# Designing a nanobody against ACR

The target is ACR from Thermaceae: MRPLALFLLGLFALAQGVSFPKSTLYVEGGGKRYPLRVEVADTPERQAQGLMFRKALGEDEGMVFLFPAPTAGGFWMKNTLIPLSIAFFDRQGVILRILDMEPCKADPCPVYYPGVVYQGALEVNRGWFARRGLTPGARVGGEALKLWPR

The starting nanobody, numbered sequentially along its chain: QVQLVETGGGLVQAGGSLRLSCAASGSTSSILLMGWFRQAPGKEREFVATILVANGRTYYADSVKGRFTISRDNGKNMVYLQMHSLKPEDTAIYYCAAQVPREDERYQGYDYWGQGTQVTVSS

Predicted complex (target, then binder):
Amino acid sequence: MRPLALFLLGLFALAQGVSFPKSTLYVEGGGKRYPLRVEVADTPERQAQGLMFRKALGEDEGMVFLFPAPTAGGFWMKNTLIPLSIAFFDRQGVILRILDMEPCKADPCPVYYPGVVYQGALEVNRGWFARRGLTPGARVGGEALKLWPR
Amino acid sequence: QVQLVETGGGLVQAGGSLRLSCAASGSTSSILLMGWFRQAPGKEREFVATILVANGRTYYADSVKGRFTISRDNGKNMVYLQMHSLKPEDTAIYYCAAQVPREDERYQGYDYWGQGTQVTVSS
Repeated sequence: MRPLALFLLGLFALAQGVSFPKSTLYVEGGGKRYPLRVEVADTPERQAQGLMFRKALGEDEGMVFLFPAPTAGGFWMKNTLIPLSIAFFDRQGVILRILDMEPCKADPCPVYYPGVVYQGALEVNRGWFARRGLTPGARVGGEALKLWPR
Repeated sequence: QVQLVETGGGLVQAGGSLRLSCAASGSTSSILLMGWFRQAPGKEREFVATILVANGRTYYADSVKGRFTISRDNGKNMVYLQMHSLKPEDTAIYYCAAQVPREDERYQGYDYWGQGTQVTVSS
């Protein structure tokens, strides 16, 4: 009987962490489209993990969060080691609010509430939107949005 | 902490109207969203409508826009779903749901649910 091996397999499955689909999207504003390579957080498990423990993102890389229903909840930065900007967008991809968020390694960590109802969120390196002159009213689009949960 | 009770379900002919009510009790002061979901037999639960408590702004699923209206009373403890032009496809159990602030982000869902009220639309 090998119950320890079964526990090790279970622990390895849990320790492997969450995997993310990779896709592309763009943010459009001012007559220009800015492409991004993204990981997609389309399930509760992926959304809970987010970008925790990541040491870096490439300049045109990010994570897109897609929710099955409108939400007004906040984003928590615990165990997020890099500074981020987040754009909250509606089901049509219209950006409603952009916030900058600070790394947080230890409690208490703040929760960032956008003050609007949204159904998606896009996390990128801090300043990515500002460096491109992108503001609320800009639009998120592209292949990644096909993964939006029902 | 929050209890939600739906009323107003029933049997109605296609093209008819029905008004659902949801009474909230308990620790209601922190609610961000109140809304309605529905689940038809053999289908997953789907979003219908929600209202942002802070300013009263409303949001609807595409399948119900123009036919359903969500509203909330000034006392902030009752939410209504007025349904018009009902179709057989609207047949489902309708659930009231509430979202509250979270200390950690595990899931961006609704935290409290009523027991549901049956709506049946006969053709």

All structures and effects described here come from a prediction model and may not reflect real binding.

## CDR3 and its neighbors

In the binder's CDR3, Tyr107 grazes target Pro44, while Gln108 packs against target Phe67, Thr71 and Gly73 and hydrogen-bonds to Thr71 and the Gly74 backbone. Do Tyr107Asp and Gln108Pro raise, lower or preserve predicted binding?

They lower it, so the starting design remains the current lead. Asp107 finds no steady contact. Pro108 keeps Phe67 and Thr71 but loses Gly73 and Gly74, which may contribute.

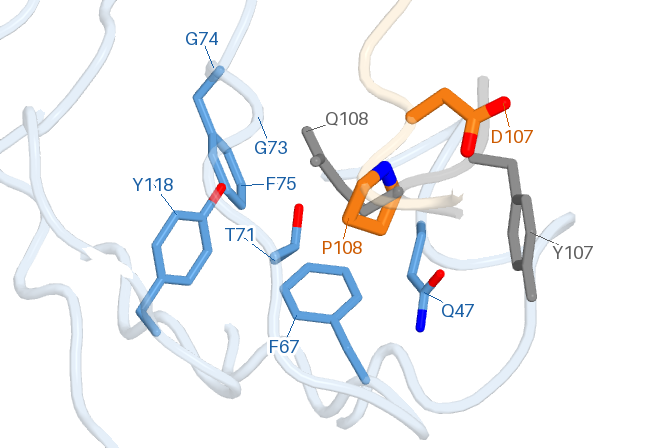
Gln108Pro and Tyr107Asp with target Phe67, Thr71 and Gly74; old side chains are gray, new ones orange and target residues blue. Each close-up shows one of several predicted models, with close polar atoms joined by dashes; some don't hold up in repeat predictions, and the text doesn't count them.

Binder Pro101 rests on target Tyr113, and binder Glu105 brushes target Ala48, Gly74 and Trp76. Do Pro101Leu and Glu105Met help or harm predicted binding?

Neither, really, and both are dropped. Leu101 still meets Tyr113 and Met105 packs against Trp76, but the added hydrophobic contact apparently offers little.

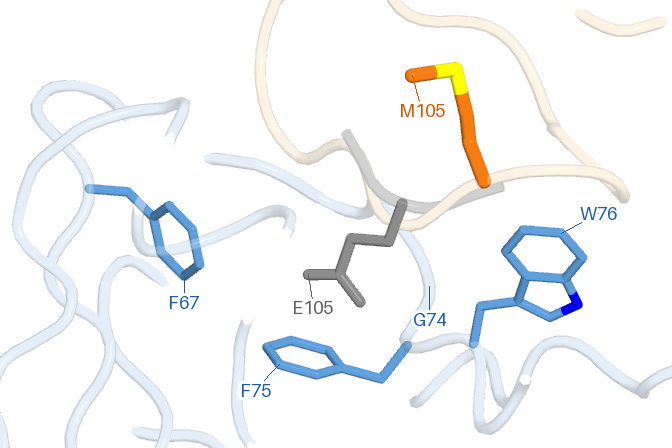
Glu105Met with target Phe75 and Trp76.

The binder's CDR2 Tyr59 lies against target Val117, and its CDR3 Gln99 hydrogen-bonds to target Thr71 and the Ala72 and Gly73 backbones. What is the verdict on Tyr59Val and Gln99His together with Glu105Ile and Gln108Asn?

Unfavorable: predicted binding is far weaker, and the lead stands. The pose shifts. Val59 adds target Pro70 and Ile105 meets Ala48, but His99 merely packs on Gly73 and Asn108 loses steady contact. Losing both glutamines' hydrogen bonds plausibly unseats CDR3.

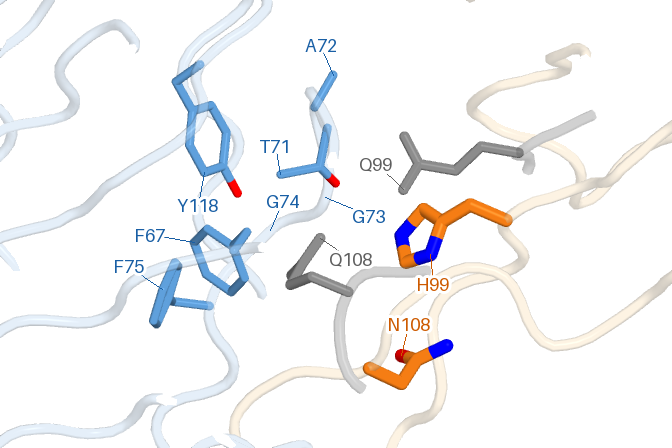
Gln108Asn and Gln99His with target Thr71, Ala72, Gly73 and Gly74.

## Contacts with target Pro70, Ala72 and Trp76

The binder's CDR1 Leu33 covers target Thr71 and Ala72, and its CDR3 Asp104 sits against target Trp76. True or false: Leu33Ile with Asp104Gln would outperform the current lead?

False, it is predicted to underperform badly and is discarded. Ile33 adds target Val117, Gln104 hardly reaches Trp76, and binder Gln108 loses Phe67, Gly73 and Gly74. Either replacement may have disturbed how CDR3 sits.

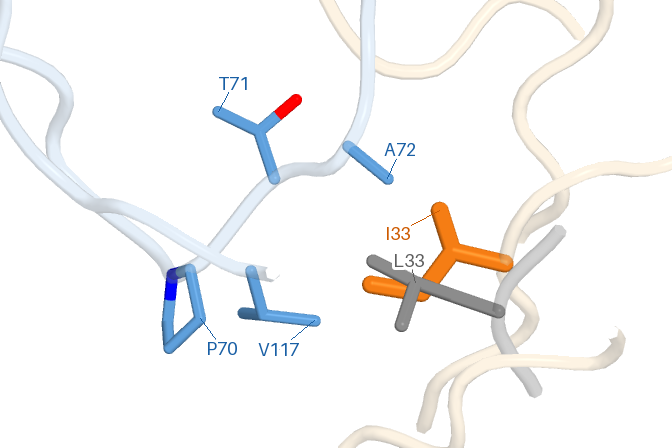
Leu33Ile with target Thr71, Ala72 and Val117.

The binder's CDR2 Thr50 touches target Pro70. How does Thr50Ala, paired with Asp104Tyr at the Trp76 contact, change predicted affinity?

It probably leaves it unchanged, and neither is kept. Ala50 lets go of Pro70, while Tyr104 still meets Trp76. Both positions seem tolerant, unless a loss and a gain cancel.

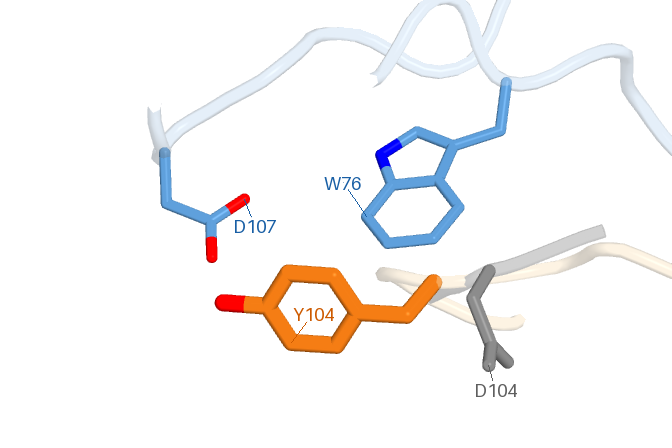
Asp104Tyr with target Trp76 and Asp107.

## CDR3 positions 99 to 107

Binder Arg106 packs against target Ala48. Does Arg106Lys, combined with Pro101Ala, Asp104Asn and Tyr107Asp, bind less well than the current lead?

No, it is predicted to bind just as well, so the lead stays. Lys106 lies against target Phe75 and Trp76, Asn104 keeps Trp76, Ala101 only skims Tyr113, and Asp107 makes no steady contact. Tolerance of Asp107 here suggests that Pro108 was the first round's liability.

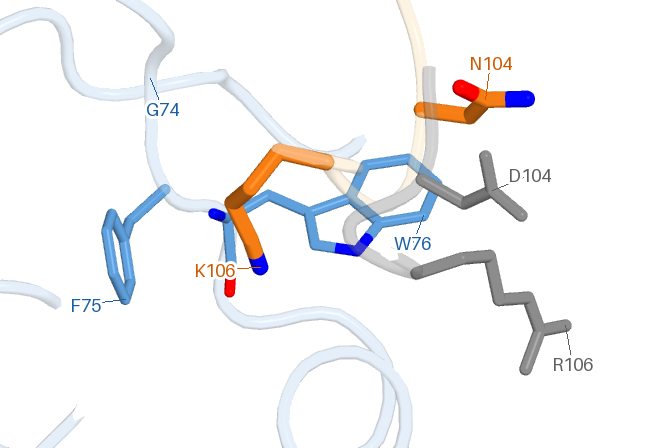
Arg106Lys and Asp104Asn with target Phe75 and Trp76, the old binder overlaid on the new pose.

Binder Gln99 bonds to the target's Thr71–Gly73 stretch, whereas binder Tyr107 only grazes Pro44. Do Gln99Glu and Tyr107Ser raise, lower or preserve predicted binding?

They raise it, and both enter the current lead. Glu99 retains the bonds to Thr71 and Ala72, Ser107 bonds to the Gly74 backbone, and binder Gln108 gains target Phe75. A small hydroxyl-bearing side chain may suit this exposed backbone, though neither replacement is tested alone.

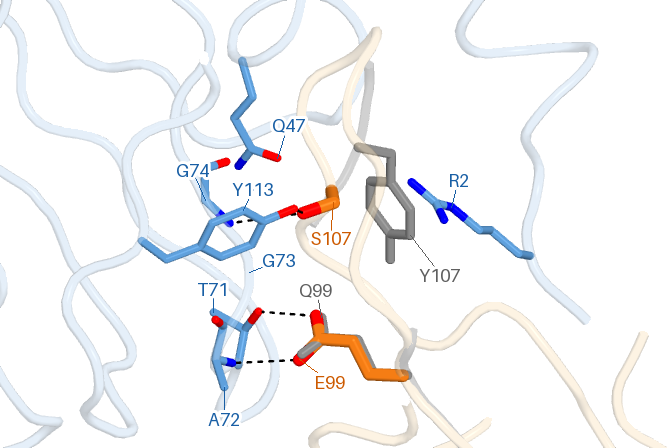
Gln99Glu and Tyr107Ser with target Thr71, Ala72 and Gly74.

Binder Arg106 now bonds to the target's Gln47 backbone and packs against Phe65 and Phe75. Does Arg106Trp, with Pro101Ala at the Tyr113 contact, help or harm?

Neither, by the prediction, so both are set aside. Ala101 keeps Tyr113, and Trp106 spreads over target Gln47, Ala48, Phe75 and Trp76. Binder Gln108 stops packing on Thr71 and Phe75, perhaps offsetting the gain.

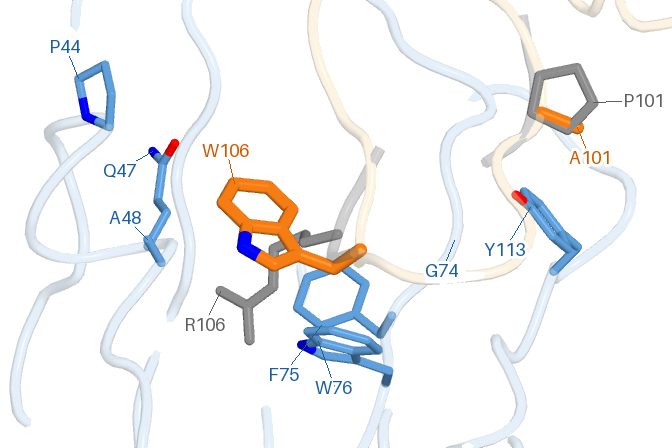
Arg106Trp and Pro101Ala with target Gln47, Phe75, Trp76 and Tyr113.

In the current lead, binder Glu105 rests on target Trp76. What is the verdict on Glu105Phe with Arg106Leu?

Indifferent: predicted binding hardly changes, and neither is retained. The pose shifts, with Phe105 on Trp76 and Leu106 packing and bonding backbone to backbone with target Ala48. Hydrophobicity alone seems insufficient here.

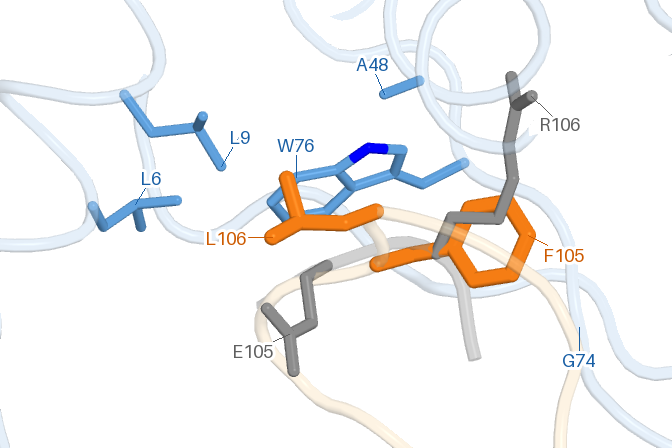
Arg106Leu and Glu105Phe with target Ala48 and Trp76, the old binder overlaid on the new pose.

## Along the target loop from Pro70 to Trp76

Binder Thr50 and Pro101 touch target Pro70 and Tyr113, respectively. True or false: Thr50Lys with Pro101Arg would outperform the current lead?

False, it is expected to underperform, and the lead holds. Arg101 keeps Tyr113. Lys50 bonds to the Pro70 backbone while binder Tyr110 loses its own bond there, suggesting that the long lysine displaces an existing partner.

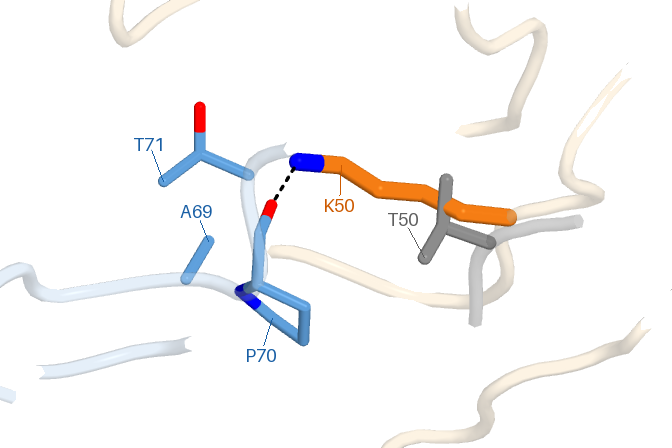
Thr50Lys with target Ala69, Pro70 and Thr71.

Binder Arg106 contacts target Gln47, Phe65 and Phe75. Binder Gln108 packs on target Phe67, Thr71 and Phe75 and bonds to Gly74 and Tyr118. How do Arg106Trp and Gln108Pro together change predicted affinity?

They probably raise it, and both join the current lead. Trp106 packs against Gln47, Phe67, Phe75 and Trp76, Pro108 fits against Phe67, Thr71 and Gly73 through Phe75, and binder Ser107 gains a backbone bond to Gly74. Neither replacement brought a gain in its earlier setting. Proline may stiffen the loop so that tryptophan and serine can engage together.

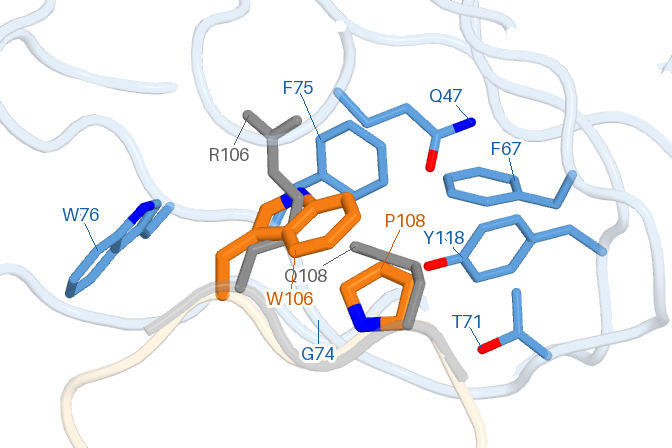
Gln108Pro and Arg106Trp with target Gln47, Phe67, Phe75 and Trp76.

## Around target Val111, Tyr113 and Val117

In the binder's CDR2, Leu52 touches target Val117 and Asn55 has no steady partner. In CDR3, Pro101 meets target Tyr113 and Glu103 grazes Val111. Does a variant with Leu52Ala, Asn55Asp, Pro101Ala and Glu103Asp bind less well than the current lead?

No, it is predicted to bind better, and all four are carried forward. Ala52 barely reaches Val117, Asp55 stays free, Ala101 keeps Tyr113, and Asp103 brushes target Cys109, Val111 and Tyr113. These contacts do not explain the gain.

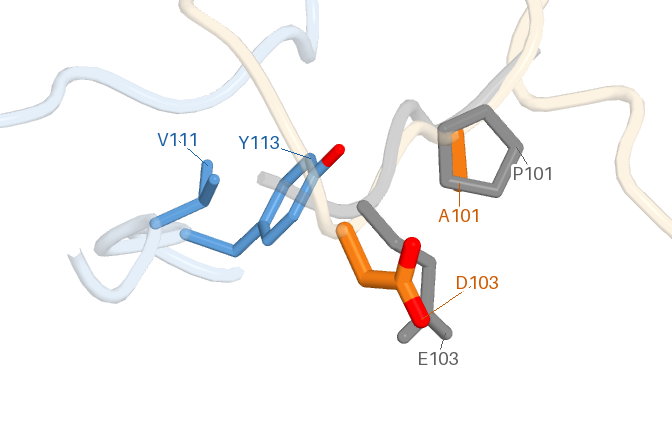
Glu103Asp and Pro101Ala with target Val111 and Tyr113.

The binder's CDR1 Leu32 packs against target Ala72, and its Tyr59 now spans target Pro70 and Val117. Do Leu32Val and Tyr59Lys raise, lower or preserve predicted binding?

They lower it and are dropped. Val32 scarcely reaches Ala72, Lys59 keeps only Pro70, and binder Ala101 loses Tyr113. Thinner nonpolar packing is a likely cause.

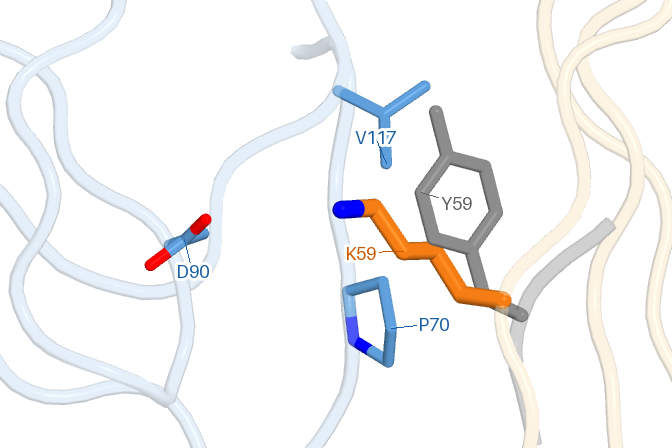
Tyr59Lys with target Pro70 and Val117.

## CDR1 and CDR3 contacts

Binder Glu99 bonds to target Thr71, Ala72 and Gly73, and binder Tyr110 to the Pro70 backbone. Do Glu99Asn and Tyr110Phe help or harm?

They harm predicted binding, leaving the lead unchanged. The shorter Asn99 keeps Ala72 and Gly73 but misses Thr71, and Phe110 lacks the hydroxyl that bonded to Pro70. Binder Ser107 also loses its Gly74 bonds, so the polar network appears to loosen.

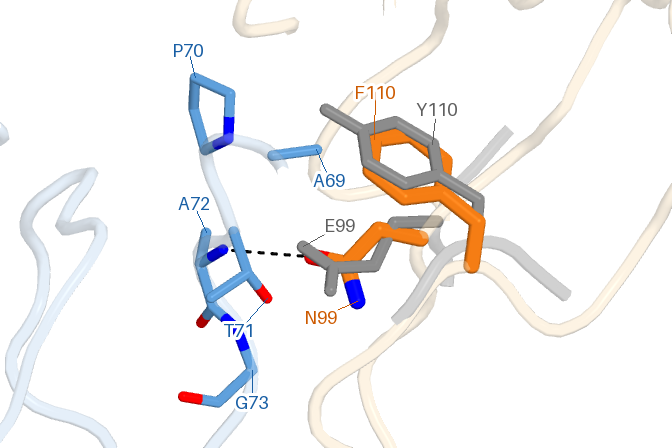
Glu99Asn and Tyr110Phe with target Pro70, Thr71, Ala72 and Gly73.

The binder's CDR1 Met34 has no steady target contact, and its Asp103 only skims target Cys109, Val111 and Tyr113. What is the verdict on Met34Val with Asp103Arg?

Indifferent: no real change is predicted, and neither is adopted. Val34 remains out of contact and Arg103 grazes Val111, so charge at 103 seems to matter little.

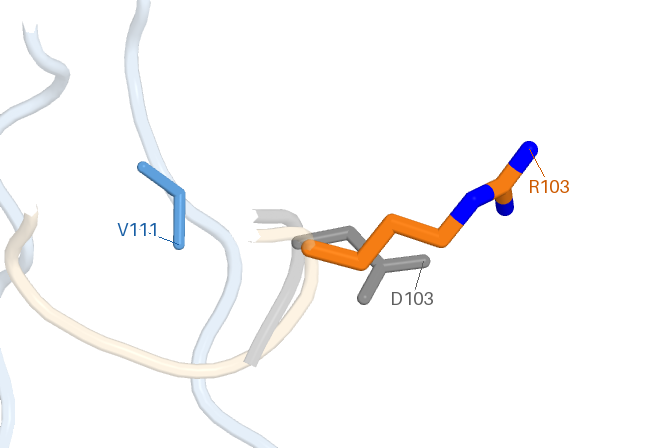
Asp103Arg with target Val111.

Binder Leu32 rests on target Ala72, and binder Pro108 on Phe67, Thr71, Gly73 and Phe75. True or false: Leu32Tyr with Pro108Gln would outperform the current lead?

False, it is predicted to fall far short and is discarded. Tyr32 adds target Tyr113. Gln108 bonds to Gly74 and Tyr118 but packs only on Phe67, while binder Leu33 and Glu99 stop packing on Ala72. Lost proline packing, crowding by tyrosine, or both could be responsible.

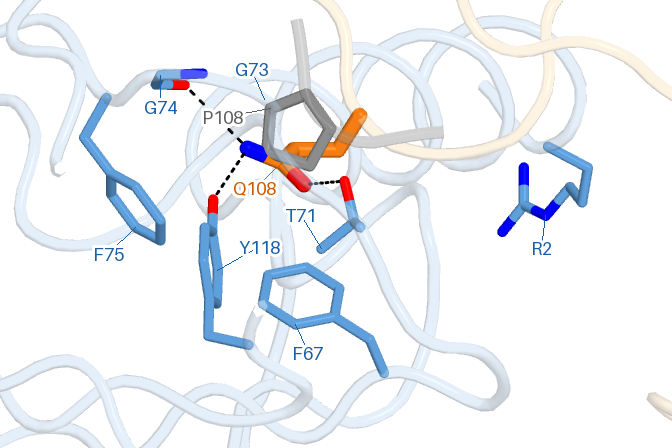
Pro108Gln with target Phe67, Gly74 and Tyr118.

## What ACR wants from a binder

The best design comes from the twelfth round, with a confidently modelled interface and far better predicted binding than the start: QVQLVETGGGLVQAGGSLRLSCAASGSTSSILLMGWFRQAPGKEREFVATIAVADGRTYYADSVKGRFTISRDNGKNMVYLQMHSLKPEDTAIYYCAAEVARDDEWSPGYDYWGQGTQVTVSS

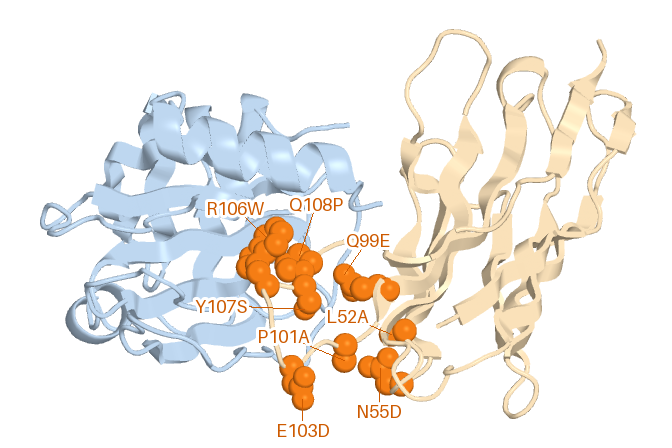
The final complex, with the target pale blue, the binder pale orange and side chains that differ from the start as orange spheres.

The predictions favor a binder that grips the target's Ala69–Trp76 loop through both hydrogen bonds and packing. The bonds come from a long polar side chain at binder position 99, preferably glutamate, with Ser107 at target Gly74 and Tyr110 at Pro70. Binder Trp106 and Pro108 are favored as a pair, alongside Ser107, against the aromatic patch of target Phe67, Phe75 and Trp76.

Around this core, the predictions favor keeping binder Leu32 and Leu33 on target Ala72, Tyr59 across Pro70 and Val117, and framework Phe37 and Phe47 on Ala69. Alanine suffices at binder positions 52 and 101, while 103 and 105 accept varied chemistry.

Because replacements came in groups, the cautions are tentative. The predictions disfavor histidine or asparagine at 99, losing Tyr110's hydroxyl, lysine at 50, and changing Leu32, Leu33 or Tyr59. Extra hydrophobic bulk at 104 or 105 brings no predicted gain.